Substitutions in a nanobody against a ParB N-terminal domain-containing protein

The target is a ParB N-terminal domain-containing protein from a Halanaerobiaceae bacterium.

Target sequence: MLSALSLFRKPRYKSFSEEVNGRKLISRSYKGTRPIDVNKVVGSVGRCQNGQKECIDKHSQRYQNIKKALQNLQVLPAIKVYVLDNEYYIVDGHHRVEASKEVGVEFLDAEIIEFKYH

Starting nanobody and first reference, numbered sequentially like the target: QVQLQESGGGLVQAGGSLRLSCKASGIIFKDYTMTWYRQAPGKERELVALITIGGAANTVDSVKGRFTISRDNVQNTVYLEMNNLKPEDTAVYYCNARRYPTRENYWGQGTQVTVSS

This is the structural model for those sequences.
Amino acid sequence: MLSALSLFRKPRYKSFSEEVNGRKLISRSYKGTRPIDVNKVVGSVGRCQNGQKECIDKHSQRYQNIKKALQNLQVLPAIKVYVLDNEYYIVDGHHRVEASKEVGVEFLDAEIIEFKYH
Amino acid sequence: QVQLQESGGGLVQAGGSLRLSCKASGIIFKDYTMTWYRQAPGKERELVALITIGGAANTVDSVKGRFTISRDNVQNTVYLEMNNLKPEDTAVYYCNARRYPTRENYWGQGTQVTVSS
């Protein structure tokens, strides 16, 4: 769904490997488990690759169960993400992120590894 | 023994603010997800806000932008900051402590919030 002016299309997930391709690693830091704003999730580390319109089956029973749990603010396991330039890339938890965005849950707990590149 | 004690309720005019507290004893507080529920007369108890052990804090849509949940693991207390209160927020507010993945679950006695028009 997009209005005429904001018709831009749903953003497709960026690929972490493509974003860092040709760059030199400066650091890799484990940041522990912290809450993240799901709206800063912009990409994926392997699943939900470039070119896919939807990276998960939103009609599946798994997705619907996760959606129902999040609608009731039920606590689910922390997701796993990489951070690059203050943006998050999903390592594990694609269904939880997508369902959170759909139902309006803003924050999820995430295990975080931060990467910095030249 | 486990106790959850809510406080901070009362009578307030529409547009006003209240801060609810729920102090816990008898549990390792930092290991529990804390939730506020409310129940208006004749209605089922409904979820209002939740904060995880990791600190992820979320509210239901009807109070988003007006209510904020927070926790203090040193004081073993969860808070609900309620702003721009409306008559429909009138209810008994209950705090709940739950530890995942077990289904261990404790409730407070509730505190009355009454919002007059």

All structures and outcomes here come from computer prediction, and real binding may differ.

Problem: In the nanobody's CDR2, T52 rests against target V75 and hydrogen-bonds to D109, while A56 lies on target F107 and L108 and makes a backbone hydrogen bond to D109. Any binding benefit from T52→S with A56→S?

Solution: None; the pair is a predicted liability. The variant has no reliable pose, so contacts cannot explain why such modest substitutions hurt.

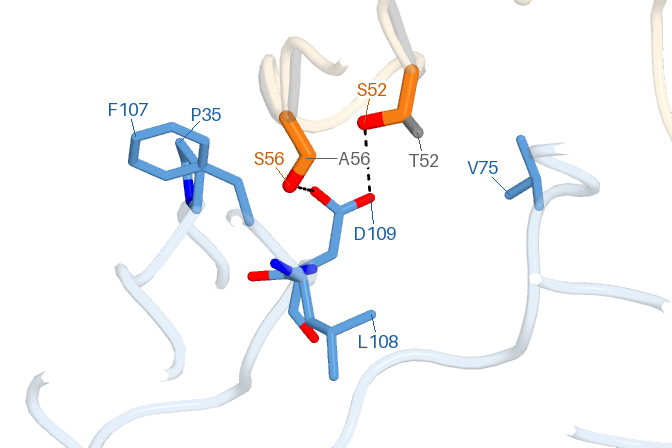
T52→S and A56→S near target V75, F107, L108 and D109, with old side chains gray, new ones orange and target residues blue. Here and below, any dashes link polar atoms that lie close in one sampled model; a bond that most other predictions lack is treated as absent in the text.

Problem: Nanobody G55 in CDR2 grazes target P35 and D109, and Y100 in CDR3 leans on target V75. Quick check on G55→V with Y100→W: gain, loss or wash?

Solution: A large predicted loss, with no dependable placement. Valine may restrict a loop that needs glycine's flexibility, though tryptophan could also be responsible.

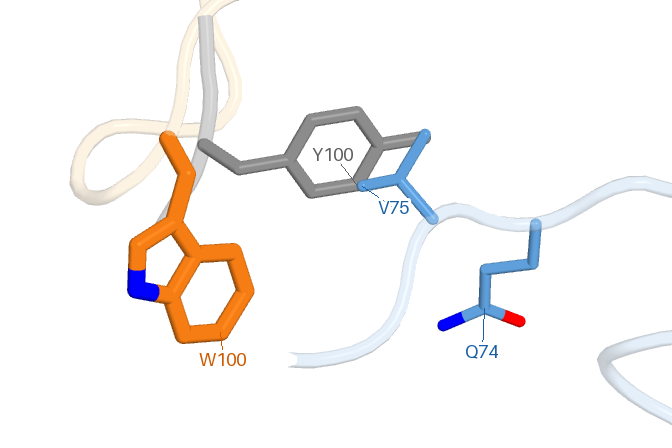
Y100→W overlaid on the reference pose, near target Q74 and V75.

Problem: Nanobody G54 in CDR2 also brushes target P35 and D109. What does G54→D do to affinity, together with Y100→L beside target V75?

Solution: It sharply reduces predicted affinity, leaving the pose uncertain. Aspartate may be repelled by the similarly charged target D109.

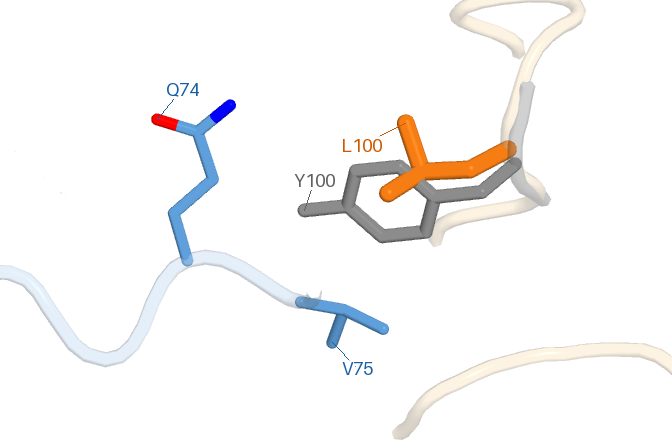
Y100→L overlaid on the reference pose, near target Q74 and V75.

Problem: Nanobody A56 lies on target F107 and L108, and its neighbor A57 only skims F107. With A56→L and A57→T, is binding stronger or weaker?

Solution: Much weaker, by prediction, and no clear pose emerges. Both side chains grow, perhaps crowding CDR2 away from the target strand.

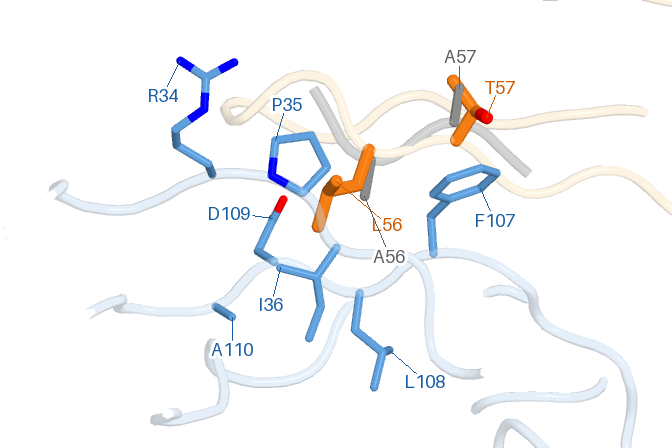
A56→L and A57→T overlaid on the reference pose, near target F107, L108 and D109.

Problem: Nanobody T52 hydrogen-bonds to target D109, which G54 touches lightly. Which binds more tightly, the variant with T52→V and G54→S or the reference?

Solution: The reference, by a wide predicted margin. The variant's placement is unresolved. Valine resembles threonine in shape but lacks the hydroxyl that probably engages D109.

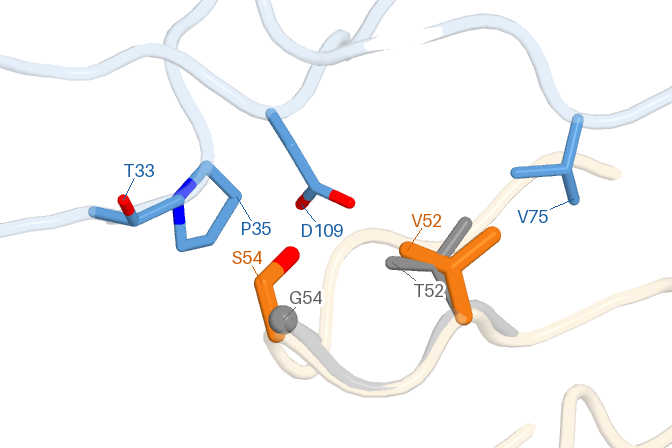
T52→V and G54→S overlaid on the reference pose, near target P35, V75 and D109.

Problem: Nanobody N58 in CDR2 rests on target L73 and hydrogen-bonds to the backbone of E106 and F107, while Y100 meets target V75. Should I expect N58→L with Y100→E to boost binding?

Solution: No, expect a steep decline, with no trustworthy pose. Leucine cannot make asparagine's side-chain hydrogen bonds, and glutamate may be a poor partner for nonpolar V75.

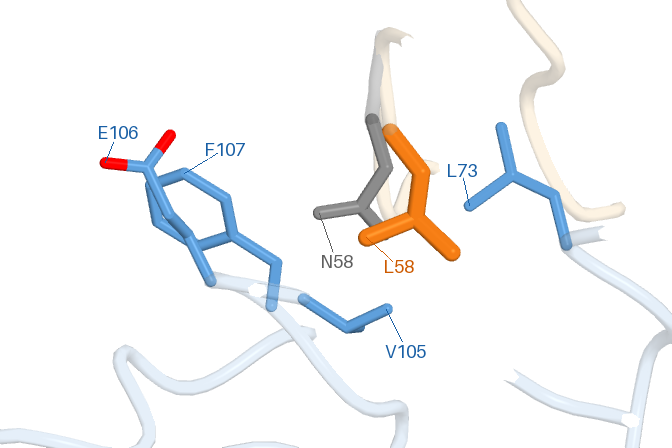
N58→L overlaid on the reference pose, near target L73, E106 and F107.

Problem: Nanobody G55 skims target P35 and D109, and Y100 contacts target V75. Does G55→T with Y100→N bring any benefit?

Solution: None; it is predicted to be a liability, and its pose is uncertain. Losing glycine may again strain the loop, but the two substitutions cannot be separated.

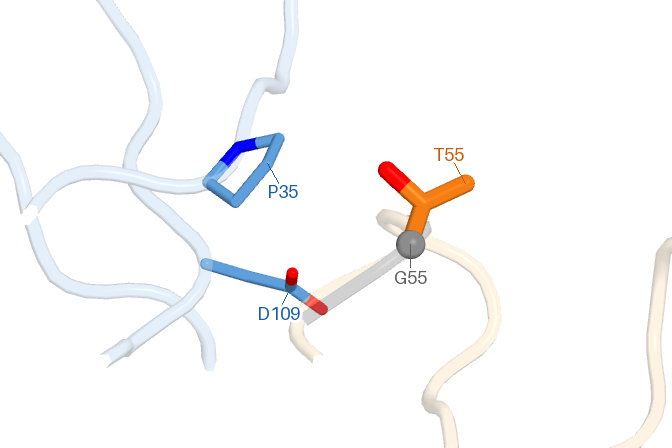
G55→T near target P35 and D109.

Problem: Nanobody D31 in CDR1 has no consistent target contact, and G55 sits at the edge of target P35 and D109. D31→P with G55→S: gain, loss or wash?

Solution: A predicted loss, without a settled pose. Even a small side chain may be unwelcome at 55, or proline may distort CDR1.

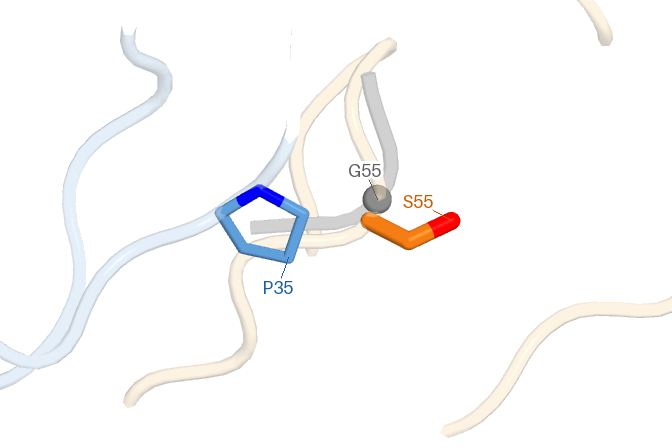
G55→S beside target P35.

Problem: Nanobody T52 hydrogen-bonds to target D109, and N58 to the backbone of target E106 and F107. What do T52→H and N58→I do to affinity?

Solution: They greatly reduce it in the prediction, which finds no convincing pose. Histidine may be too bulky between V75 and D109, and isoleucine offers the target backbone no polar group.

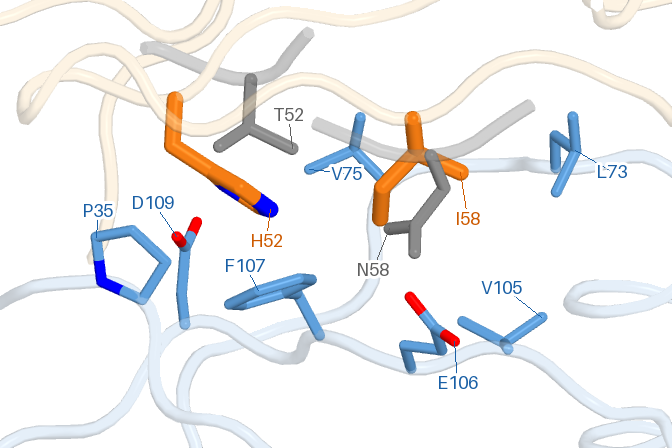
T52→H and N58→I near target L73, V75, E106, F107 and D109.

Problem: Nanobody N58 grips the backbone of target E106 and F107, and Y100 leans on target V75. Is binding stronger or weaker with N58→L and Y100→R?

Solution: Far weaker, as modelled, with no reliable placement. N58→L now fares badly alongside either charge at 100, which suggests, without proving, that asparagine's hydrogen bonds matter.

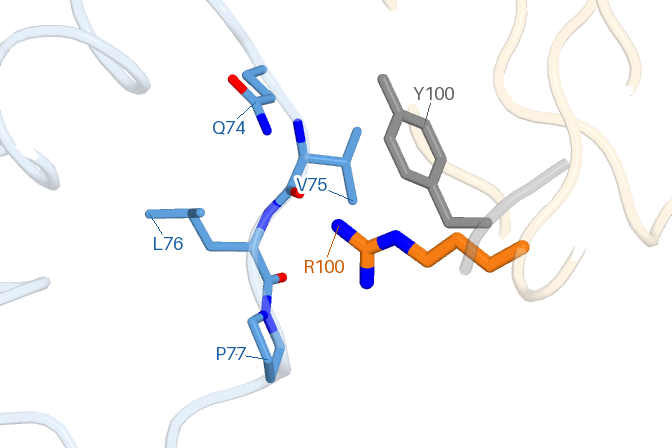
Y100→R overlaid on the reference pose, near target Q74 and V75.

Problem: Nanobody G55 grazes target D109, and the backbone of A56 hydrogen-bonds to it. Which binds more tightly, the variant with G55→D and A56→P or the reference?

Solution: The reference is predicted to bind far more tightly, and the variant's pose is unclear. Aspartate brings negative charge toward D109, while proline removes a backbone hydrogen-bond donor; either could disrupt the fit.

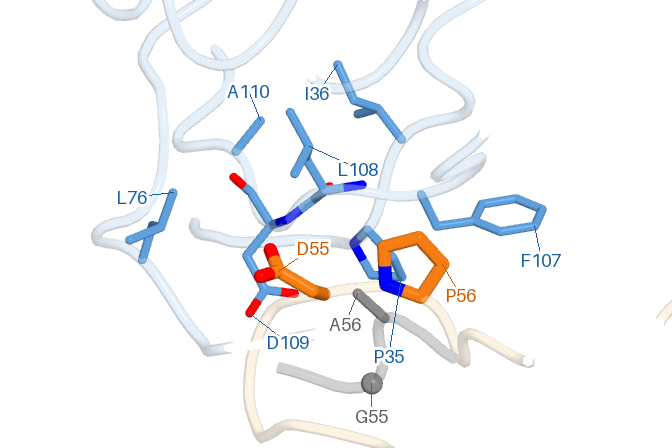
G55→D and A56→P overlaid on the reference pose, near target P35, F107, L108 and D109.

Problem: Nanobody D31 makes no lasting target contact, and G54 only brushes target P35 and D109. Should I expect D31→K with G54→V to boost binding?

Solution: Yes, a boost is predicted, and this variant becomes the reference. V54 nestles against target T33, R34, P35 and D109, while K31 stays out of steady contact. Nanobody T33 loses its contact with target V75, and A56 loses its backbone bond to D109. Valine plausibly compensates by covering surface that glycine leaves bare, although lysine's charge may contribute.

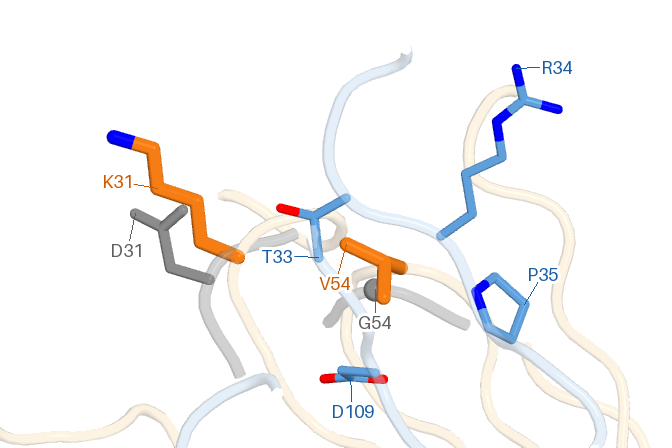
D31→K and G54→V, shown with target T33, R34, P35 and D109.

Problem: Nanobody A56 now lies against target P35, F107 and L108, and N58 still bonds to the backbone of target E106 and F107. Any benefit from A56→I with N58→K?

Solution: None; the pair is a severe predicted liability with no dependable pose. Isoleucine may overfill a tight space, and lysine cannot reproduce asparagine's amide bonding.

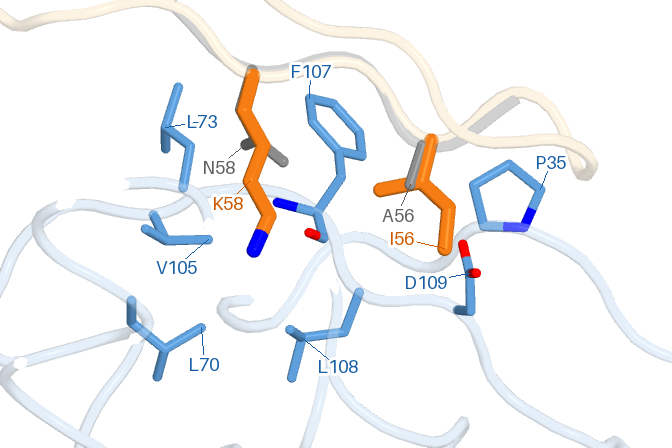
A56→I and N58→K overlaid on the reference pose, near target P35, L73, F107 and L108.

Problem: Nanobody T52 touches target V75 and D109, hydrogen-bonding to the latter, and V54 covers target T33, R34, P35 and D109. T52→S with V54→G: gain, loss or wash?

Solution: A large predicted loss. S52 retains the V75 contact and the D109 bond. G54 and A56 make backbone hydrogen bonds to D109, and nanobody T33 regains target V75. These additions apparently cannot make up for the packing lost with valine.

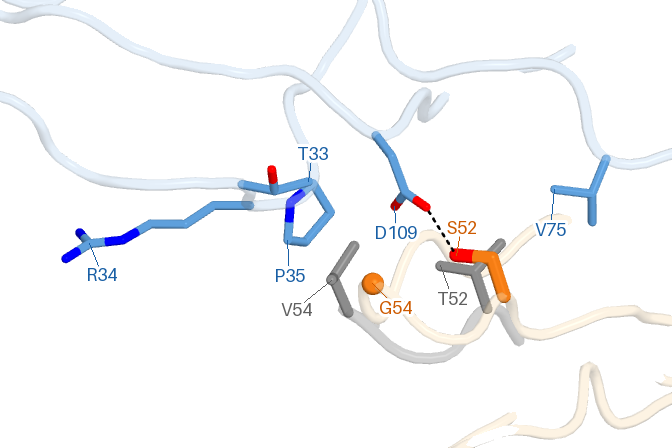
T52→S and V54→G near target T33, R34, P35, V75 and D109.

Problem: Nanobody L50 in CDR2 rests on target L73 and V75, and T52 sits against target V75 and D109. What does L50→V with T52→S do to affinity?

Solution: It raises predicted affinity, giving a new reference. V50 keeps only L73, S52 still touches V75 and hydrogen-bonds to D109, and nanobody Y100 loses V75. Smaller side chains may let CDR2 settle better, but the contacts do not explain the gain. T52→S also appears in two weaker variants, so its effect may depend on its neighbors.

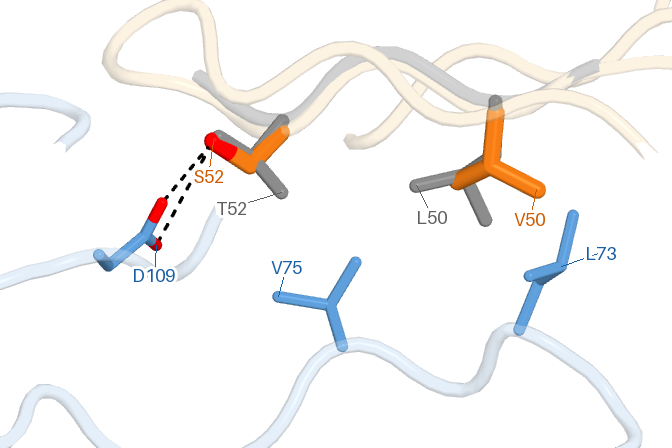
L50→V and T52→S near target L73, V75 and D109.

Problem: Nanobody V54 covers target T33, R34, P35 and D109, while T59 in CDR2 just reaches target L73. With V54→K and T59→Y, is binding stronger or weaker?

Solution: Much weaker in the prediction, with the pose unresolved. Lysine may fit this patch less snugly and be repelled by target R34, though tyrosine's bulk could also interfere.

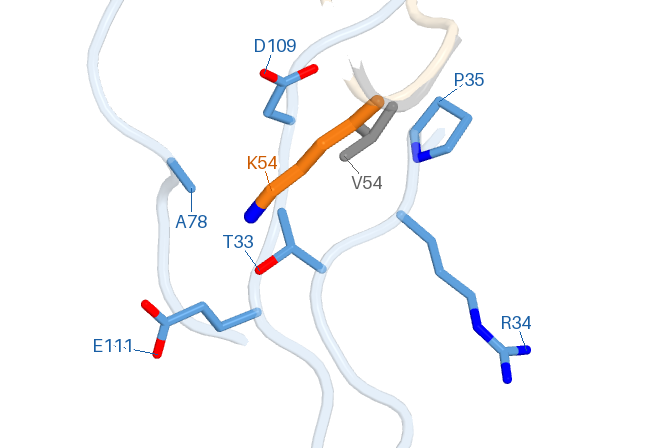
V54→K overlaid on the reference pose, near target T33, R34, P35 and D109.

Problem: Nanobody A56 contacts target P35, F107 and L108, and P101 in CDR3 has no steady target partner. Which binds more tightly, the variant with A56→S and P101→S or the reference?

Solution: The variant is predicted to, and it becomes the reference. S56 stays on F107 and L108 and hydrogen-bonds to the backbone of L108 and D109, as well as to the D109 side chain. S101 makes no steady contact, and nanobody framework L47 gains target N72. A hydroxyl added with little bulk probably helps, though P101→S may act indirectly. The same serine pair at 52 and 56 fares worse in the starting nanobody, so the surrounding substitutions seem to matter.

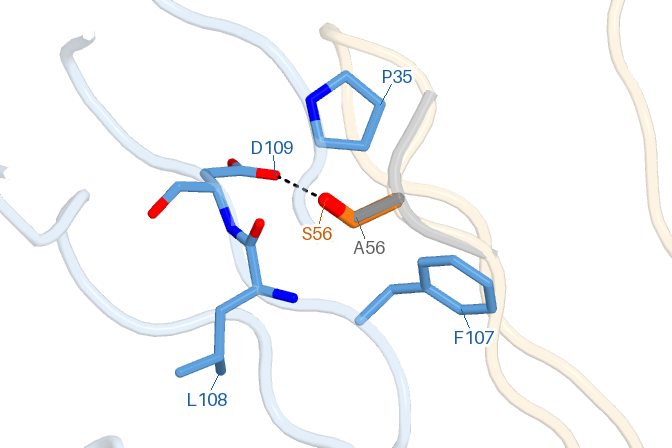
A56→S near target P35, F107, L108 and D109.

This variant is the best overall, with a confidently modelled interface and far better predicted binding than the start. It carries D31→K, L50→V, T52→S, G54→V, A56→S and P101→S.

Final nanobody: QVQLQESGGGLVQAGGSLRLSCKASGIIFKKYTMTWYRQAPGKERELVAVISIVGSANTVDSVKGRFTISRDNVQNTVYLEMNNLKPEDTAVYYCNARRYSTRENYWGQGTQVTVSS

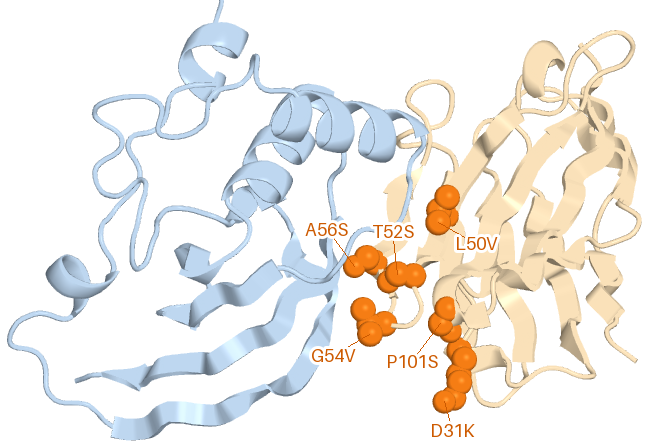
The final complex, with the target pale blue, the nanobody pale orange and the side chains that differ from the start as orange spheres.

The predictions favor an interface carried mainly by CDR2. On the nanobody, they favor a compact nonpolar side chain at 54 against target T33, R34 and D109, with small hydroxyl side chains at 52 and 56 to hydrogen-bond around D109. Asparagine at 58 and framework K64 hold the target backbone at E106 and F107, and at G104, respectively. Nonpolar L47 and V50 cover target L73.

They disfavor charge at 54, bulk or proline at 56, loss of the small hydroxyl side chain at 52, and replacement of G55 or N58. Every variant replacing Y100 also fares worse, although that residue no longer rests on the target in the final design. Because all substitutions come in pairs, each of these preferences is an inference.